Designing a minibinder against the N-terminal domain of a tRNA methylthiotransferase

Target sequence: RRYYVWTVGCQMNISDSERLEAALQGVGYSPATRPEDASFIVLNSCSVRASAEERILGKLGELVRVKRQHPDTRIVLWGCMVGPNNRSIFADQLPMVDHFVSPSAVDEVVALAPNPIY

Starting binder sequence: SEEERRRREEERRLRRYRRLFREALEKAKEAKRRGEEVDIDYTLFQILVANRKPGMGASEEFRRELKRIWDETVRELDAS

Co-folded model of the target and the binder:
Amino acid sequence: RRYYVWTVGCQMNISDSERLEAALQGVGYSPATRPEDASFIVLNSCSVRASAEERILGKLGELVRVKRQHPDTRIVLWGCMVGPNNRSIFADQLPMVDHFVSPSAVDEVVALAPNPIY
Amino acid sequence: SEEERRRREEERRLRRYRRLFREALEKAKEAKRRGEEVDIDYTLFQILVANRKPGMGASEEFRRELKRIWDETVRELDAS
């Protein structure tokens, strides 16, 4: 089973992504270079700026095609855009997103990864 | 009540999405009959982006219904 982590933001959420990738590898996941090759996809963004929102939306536009080809692939949106107000902004617009996780909750993201073999 | 107003708003938004998705589906069917390729998933995604309402939360029922009409639209185009 392979994961794909895409990160937009500051040094803090880049560090969080590195922690997530290490944890996923620790439970038997391997990195994918392309989202269509992954069964677990995480978009990590920690910014309230409109430019970050546009980048996330652009990436999700790519991922809807991946999800059509691979309906069981899990997509997680993780980061500052998922806080109480940010979650409200995106909830009805993002049916392809399976889970929304608050900033820095690396263990919650790892827990959402499907059992890759069983 | 506040909950009743939210429910009515969600139903209005769902009716709007159903209408817009149907319009997109009919255009996609026409393009398909002409032999043109149509990326229906991206088209529906663009409709969601254009009609998003910042700061508004959505119930789980709203999210499920939106996903259902999306999937139904894709299936109908594939079957056409």

The target was the MTTase N-terminal domain of tRNA-2-methylthio-N(6)-dimethylallyladenosine synthase from Chloroflexus aurantiacus, and the binder was an 80-residue protein with three helices. Every structure and effect described here was predicted by computation, and nothing was measured.

The site centred on a nonpolar patch, formed by target Leu57, Leu60, Gly61 and Val64 on a helix and by Pro95 and Met96 on a neighbouring loop. Around it lay the target's charged Glu53, Arg65, Lys67, Arg68 and Asp92. In the starting design, binder Phe45 on helix 2 and Trp70 on helix 3 covered much of the patch. At the rim, binder Asp39 paired with target Arg65, and binder Asp41 and Asp78 with target Arg68. Each variant was made from the running best and compared with it, beginning with the starting design.

Asp39Ala, in the loop before binder helix 2, gave a large predicted loss. The aspartate had rested against target Arg65 and formed a salt bridge with it, whereas the alanine variant could not be placed reliably on the target. Alanine has neither charge nor reach, so the missing ion pair was a likely cause.

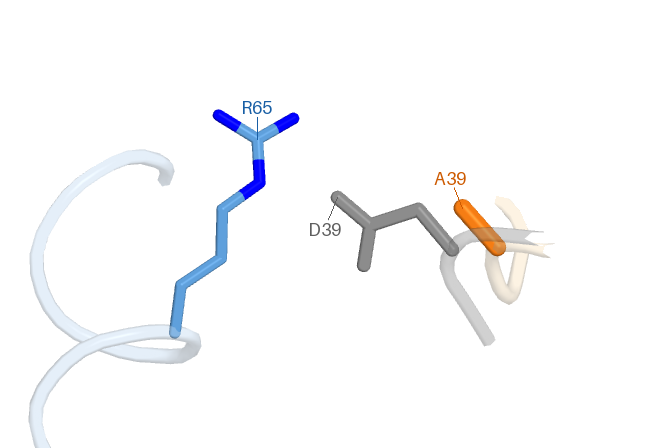
Asp39Ala overlaid on the earlier pose near target Arg65, with the old side chain in gray, the new one in orange and the target in blue. Each close-up shows one of several predicted models, with close polar atoms joined by dashes; some don't hold up in repeat predictions, and the text doesn't count them.

Met56Phe, in the loop between binder helices 2 and 3, was expected to be a stronger binder and became the running best. Methionine had only grazed target Ser88 and Ile89. Phenylalanine also brushed target Phe90, and binder Arg52 now lay against that same residue. With so little direct contact, the ring may have helped by settling the loop around it.

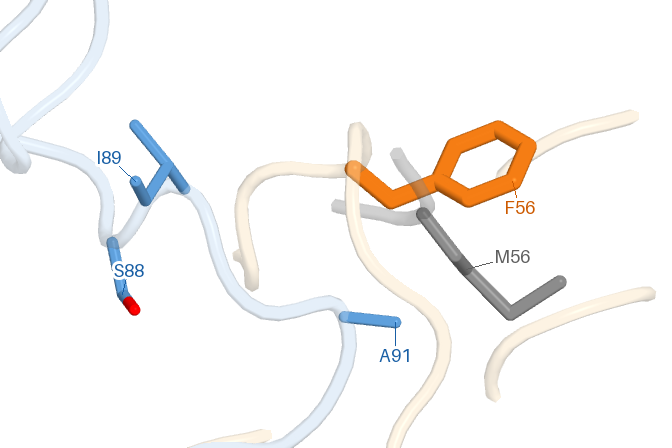
Met56Phe with target Ser88, Ile89 and Ala91.

Arg63Phe, on binder helix 3, was expected to be a far weaker binder. The arginine had donated a hydrogen bond to the backbone of target Val97 and leaned on Phe100. With phenylalanine, no dependable arrangement of the complex emerged. A rigid ring cannot donate that bond, and it may also have fitted poorly where a flexible chain had lain.

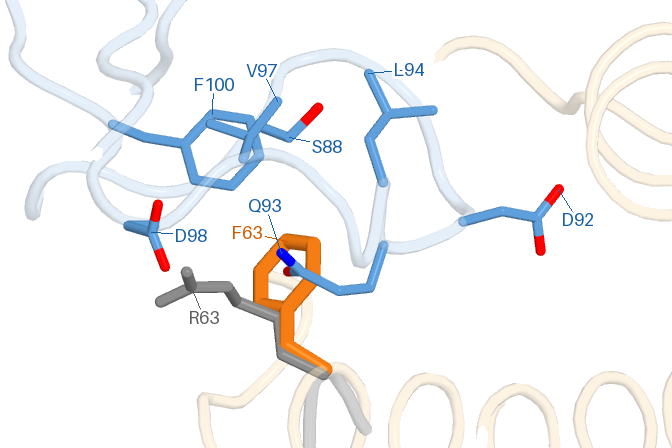
Arg63Phe overlaid on the earlier pose, with target residues including Asp92, Val97 and Phe100.

Asp41Ala, on binder helix 2, brought a predicted gain and was carried forward. The salt bridge to target Arg68 disappeared, but alanine still touched that arginine and also met target Val64, as binder Phe45 now did. Elsewhere, binder Arg63 lost its hydrogen bond to target Val97. Closer nonpolar packing around Val64 apparently outweighed the polar contacts given up. An exposed salt bridge can be worth little, because both partners must shed water to form it.

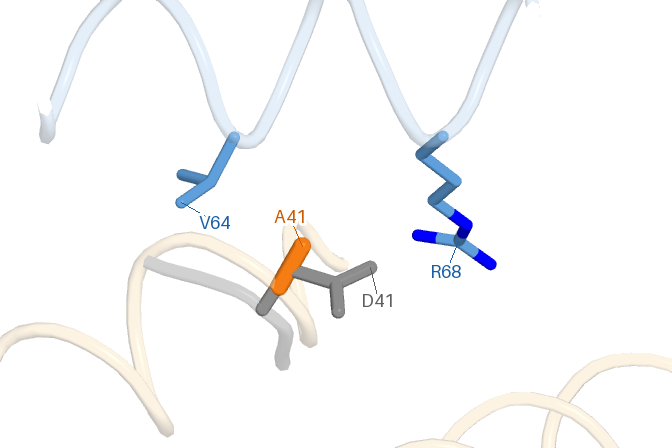
Asp41Ala with target Val64 and Arg68.

Leu48Gln, further along helix 2, produced a predicted loss. Both side chains lay against target Pro95, but other packing loosened: binder Asp39 lost its close fit with target Arg65, Ala41 with Val64, and Phe45 with Leu57. Binder Arg6 also approached the like charge of target Arg87, and a salt bridge gained between binder Arg52 and target Glu53 did not compensate. A polar amide was probably a poorer partner than leucine for the proline ring.

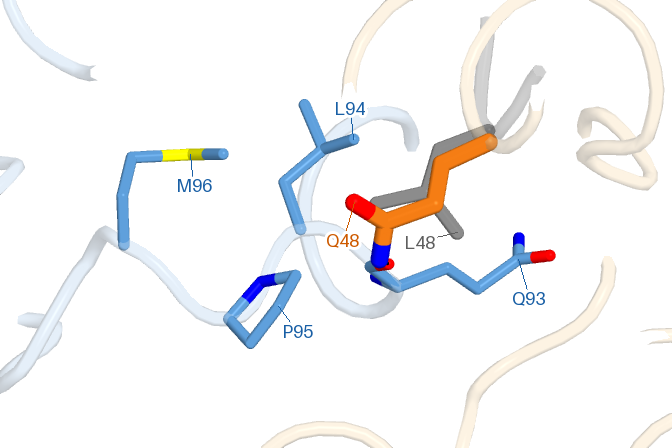
Leu48Gln with target Gln93, Leu94, Pro95 and Met96.

With Val74Ile, on helix 3, the design was expected to be a stronger binder, and isoleucine joined Phe56 and Ala41 in the running best. Old and new residues alike rested on target Arg68, and no other contact changed. The extra carbon may have covered the arginine's aliphatic stem better, though the contacts alone did not explain the gain.

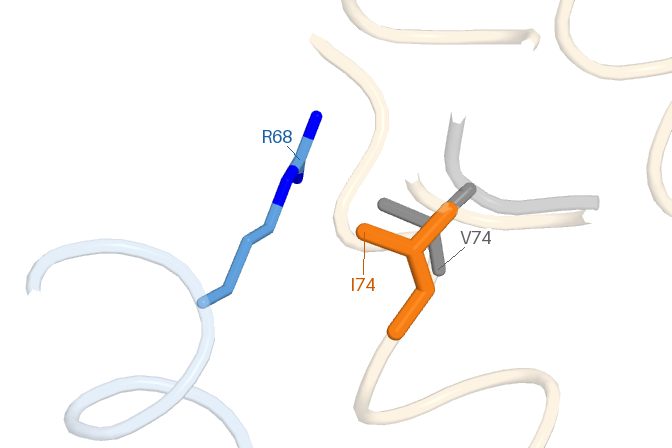
Val74Ile with target Arg68.

A large predicted loss followed from Lys67Trp on binder helix 3. The binder's lysine had touched target Pro95 and hydrogen-bonded to its backbone, despite sitting near the positive charge of the target's own Lys67. Tryptophan removed that repulsion but left the binding mode uncertain. Its bulky ring presumably could not reproduce the slender lysine's approach to the backbone.

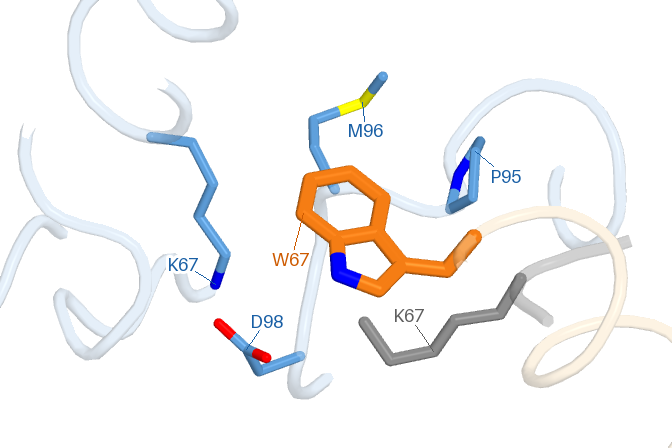
Binder Lys67Trp with target Lys67, Pro95, Met96 and Asp98.

Lys67Tyr/Trp70Val, a double replacement on helix 3, was expected to be a much weaker binder. It removed both the lysine that bonded to target Pro95 and the broad ring that covered target Val64, Pro95 and Met96, and no convincing complex was obtained. Valine was probably too small to cover that surface, but the effects of the two replacements could not be separated.

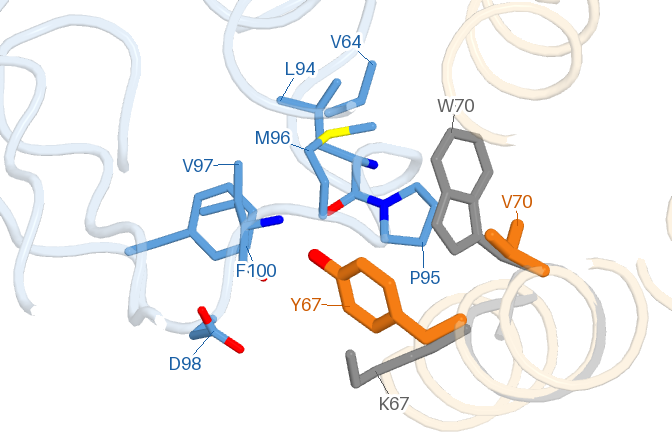
Lys67Tyr/Trp70Val overlaid on the earlier pose, with target residues including Val64, Pro95 and Met96.

Arg52Gln/Ala58Ile, in the loop after helix 2, led to a large predicted loss. Binder Arg52 had lain across target Ile89 and Phe90, while Ala58 sat against target Asp92 with a backbone hydrogen bond. The variant had no well-defined position on the target. Glutamine may have lacked the needed reach or charge, or the branched isoleucine may have crowded a close backbone approach.

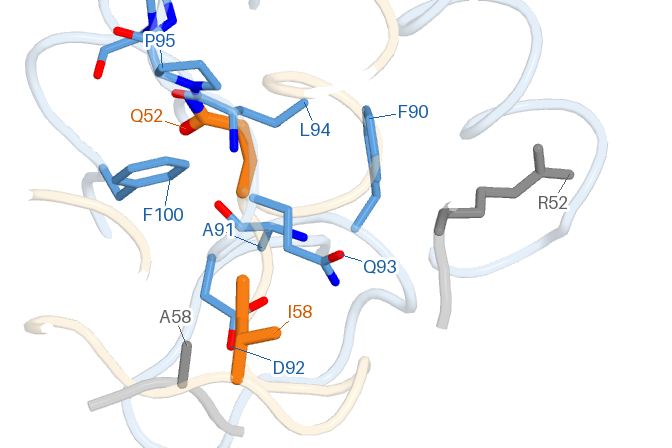
Arg52Gln/Ala58Ile overlaid on the earlier pose, with target residues including Phe90, Asp92 and Gln93.

Tyr17Glu, on binder helix 1, was expected to be a far weaker binder. The tyrosine had made only glancing contact with target Gln93, yet the glutamate variant could not be positioned with confidence. So faint a contact did not account for the result. The ring may have supported the binder's own fold, or the new charge may have been unwelcome near target Asp92.

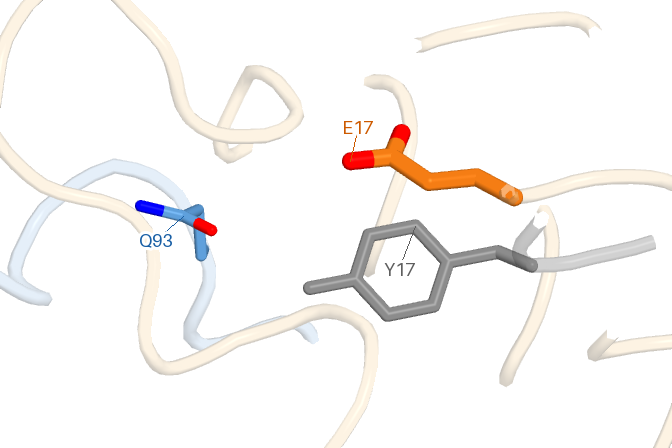
Tyr17Glu overlaid on the earlier pose near target Gln93.

Lys67Leu, on binder helix 3, came out as a predicted loss. Leucine kept the contact with target Pro95 and relieved the like-charge pairing, but it could not hydrogen-bond to the backbone. Binder Val49 gained contact with target Leu57, while binder Val38 and Ile40 let go of target Arg68. Together with the aromatic replacements here, this suggested that the lysine's hydrogen bond was worth its electrostatic cost.

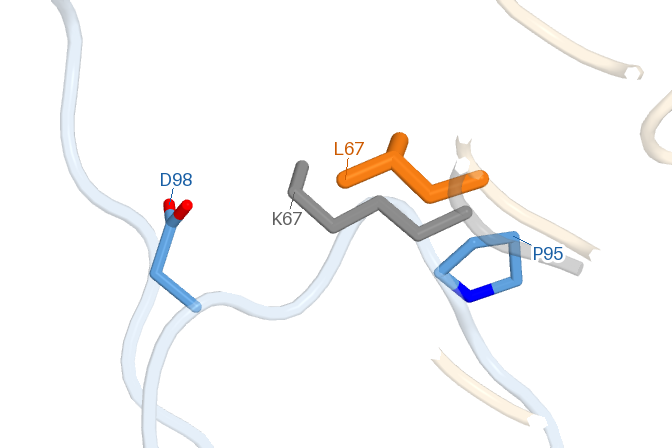
Binder Lys67Leu with target Pro95 and Asp98.

For Ala41Leu, on helix 2, the predicted loss was large. Alanine had fitted against target Val64 and Arg68, whereas leucine yielded no trustworthy model of the complex. Its forked side chain may have been the wrong shape for the space between them.

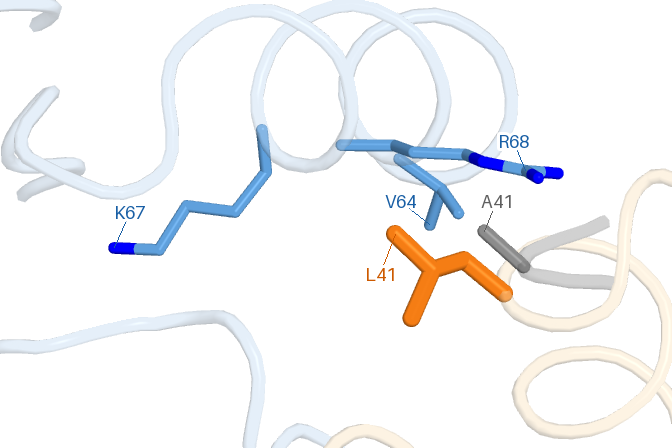
Ala41Leu with target Val64, Lys67 and Arg68.

Ala41Asp, which restored the starting residue, was expected to be a weaker binder. Aspartate touched target Val64 and Arg68 and renewed the salt bridge with the latter, while binder Arg52 gained contacts with target Glu53 and Leu57. However, Arg68 lost its backbone hydrogen bond with binder Val38 and its packing with binder Ile40. Alanine had now outranked aspartate in two backgrounds, which suggested that a charge here cost more than its salt bridge returned.

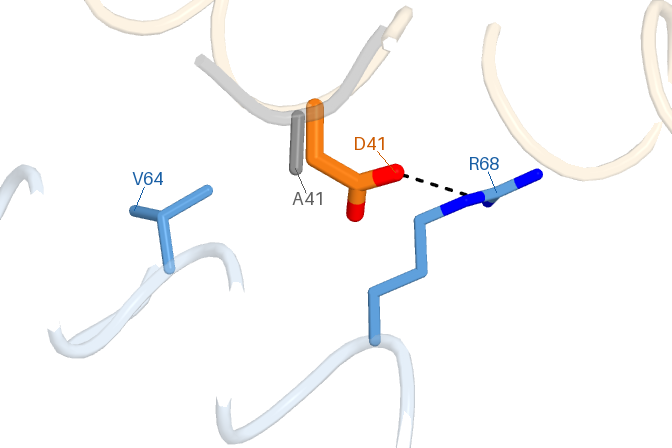
Ala41Asp with target Val64 and Arg68.

Phe45Met, in the middle of helix 2, caused a large predicted loss. The ring had spanned target Leu57, Leu60, Gly61, Val64 and Met96, of which methionine reached only Leu57 and Met96. Binder Ala41 also parted from target Arg68, and binder Tyr42 from target Gly61. A glycine leaves a shallow hollow on a helix, and a broad, flat ring probably filled this one much better than a thin chain could.

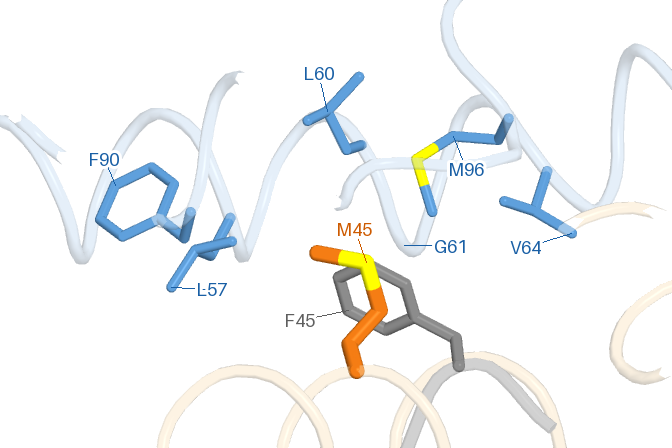
Phe45Met with target Leu57, Leu60, Gly61, Val64, Phe90 and Met96.

Arg13Glu/Arg52Lys left predicted binding about unchanged and was not kept. On helix 1, Arg13 had hydrogen-bonded to target Gln93, whereas glutamate found no lasting partner. In the loop, Lys52 retained contact with target Ile89 but not Phe90. Binder Val38 and Ile40 also lost their hold on target Arg68. These contacts appeared dispensable here, unless the two replacements had offsetting effects.

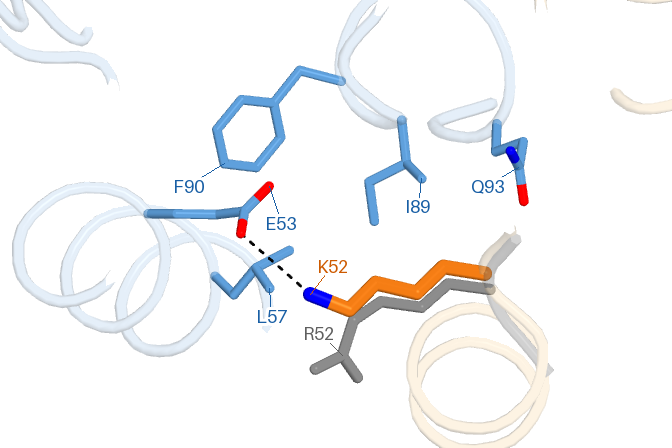
Arg52Lys with target Glu53, Leu57, Ile89, Phe90 and Gln93.

Leu48Glu/Arg63Gly, on helices 2 and 3, was expected to be a much weaker binder. In the running best, Leu48 lay against target Pro95 and Arg63 against target Asp92, but the variant's placement was unresolved. A charge beside the nonpolar patch could be costly, and glycine both removes a side chain and tends to destabilize a helix. Either replacement, or both, could have been responsible.

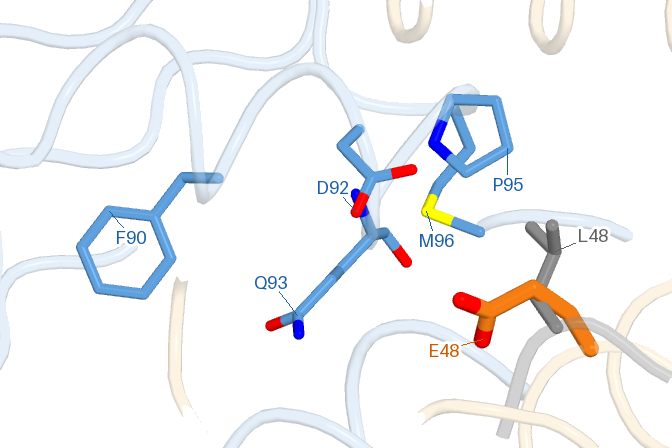
Leu48Glu with target Phe90, Asp92, Gln93, Pro95 and Met96.

Ala41Met/Phe56Tyr gave a predicted gain and became the running best. On helix 2, methionine kept the contacts with target Val64 and Arg68 and extended to target Lys67. In the loop, tyrosine skimmed target Ser88, where phenylalanine had most recently brushed Asp92 and Gln93. Binder Tyr42 reached target Val64, binder Arg52 met target Leu57, and binder Gly55 formed a backbone-to-backbone hydrogen bond with target Ile89. In exchange, binder residues 38 to 40 lost some contacts with target Arg65 and Arg68. Unbranched methionine may have threaded into a space that leucine could not use, although neither replacement was tested alone and the credit belonged to the pair.

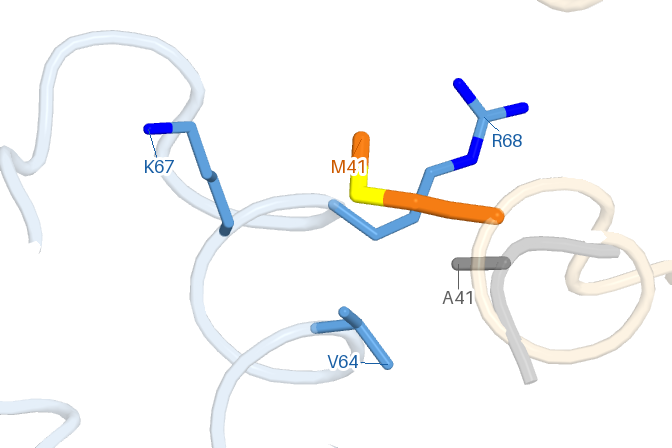
Ala41Met with target Val64, Lys67 and Arg68.

Trp70Tyr, on helix 3, was expected to be a far weaker binder. Tyrosine still touched target Pro95 and Met96, but the binder shifted on the target, and its Arg52 lost contact with target Leu57. The larger tryptophan ring may have set the spacing between the proteins, which a smaller ring could fail to do even with the same neighbours.

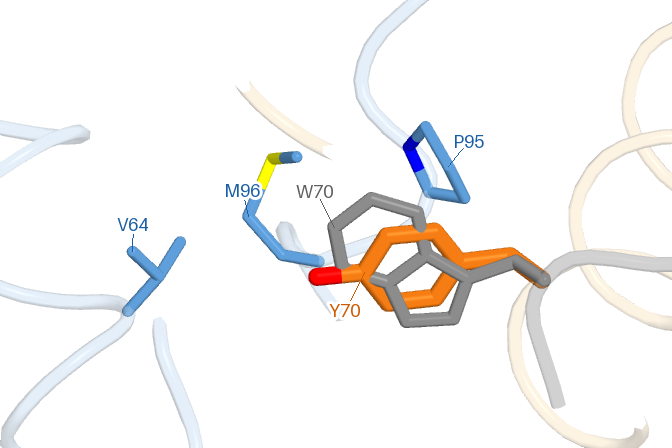
Trp70Tyr with target Val64, Pro95 and Met96.

The best design overall was therefore Asp41Met/Met56Tyr/Val74Ile relative to the start. It was expected to be a far stronger binder than the starting design, and its interface was modelled with confidence.

Final binder sequence: SEEERRRREEERRLRRYRRLFREALEKAKEAKRRGEEVDIMYTLFQILVANRKPGYGASEEFRRELKRIWDETIRELDAS

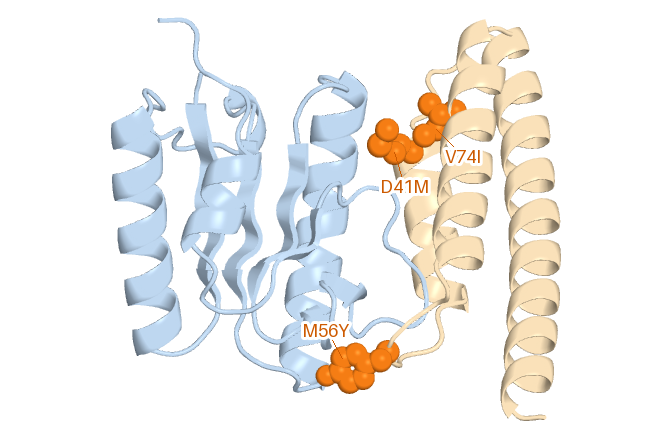
The final complex, with the target in pale blue, the binder in pale orange and the side chains that differ from the start as orange spheres.

Against this target, the predictions favored a nonpolar centre built on large rings: binder Phe45 over the target helix around Gly61, and Trp70 against target Pro95 and Met96, supported by a nonpolar Leu48. Beside target Arg68 they favored isoleucine at binder position 74 and either alanine or methionine at position 41, the latter tested only together with Tyr56. An aromatic residue suited loop position 56. The polar binder residues worth keeping were Asp39, opposite target Arg65, and Lys67, bonded to the backbone of target Pro95, along with Arg63 and Tyr17, whose roles were less clear.

The predictions disfavored shrinking the central rings, making position 48 polar, removing the charge at 39, and putting aromatic bulk at 63 or 67. At position 41 they disfavored both branched leucine and aspartate, even though aspartate offered a salt bridge.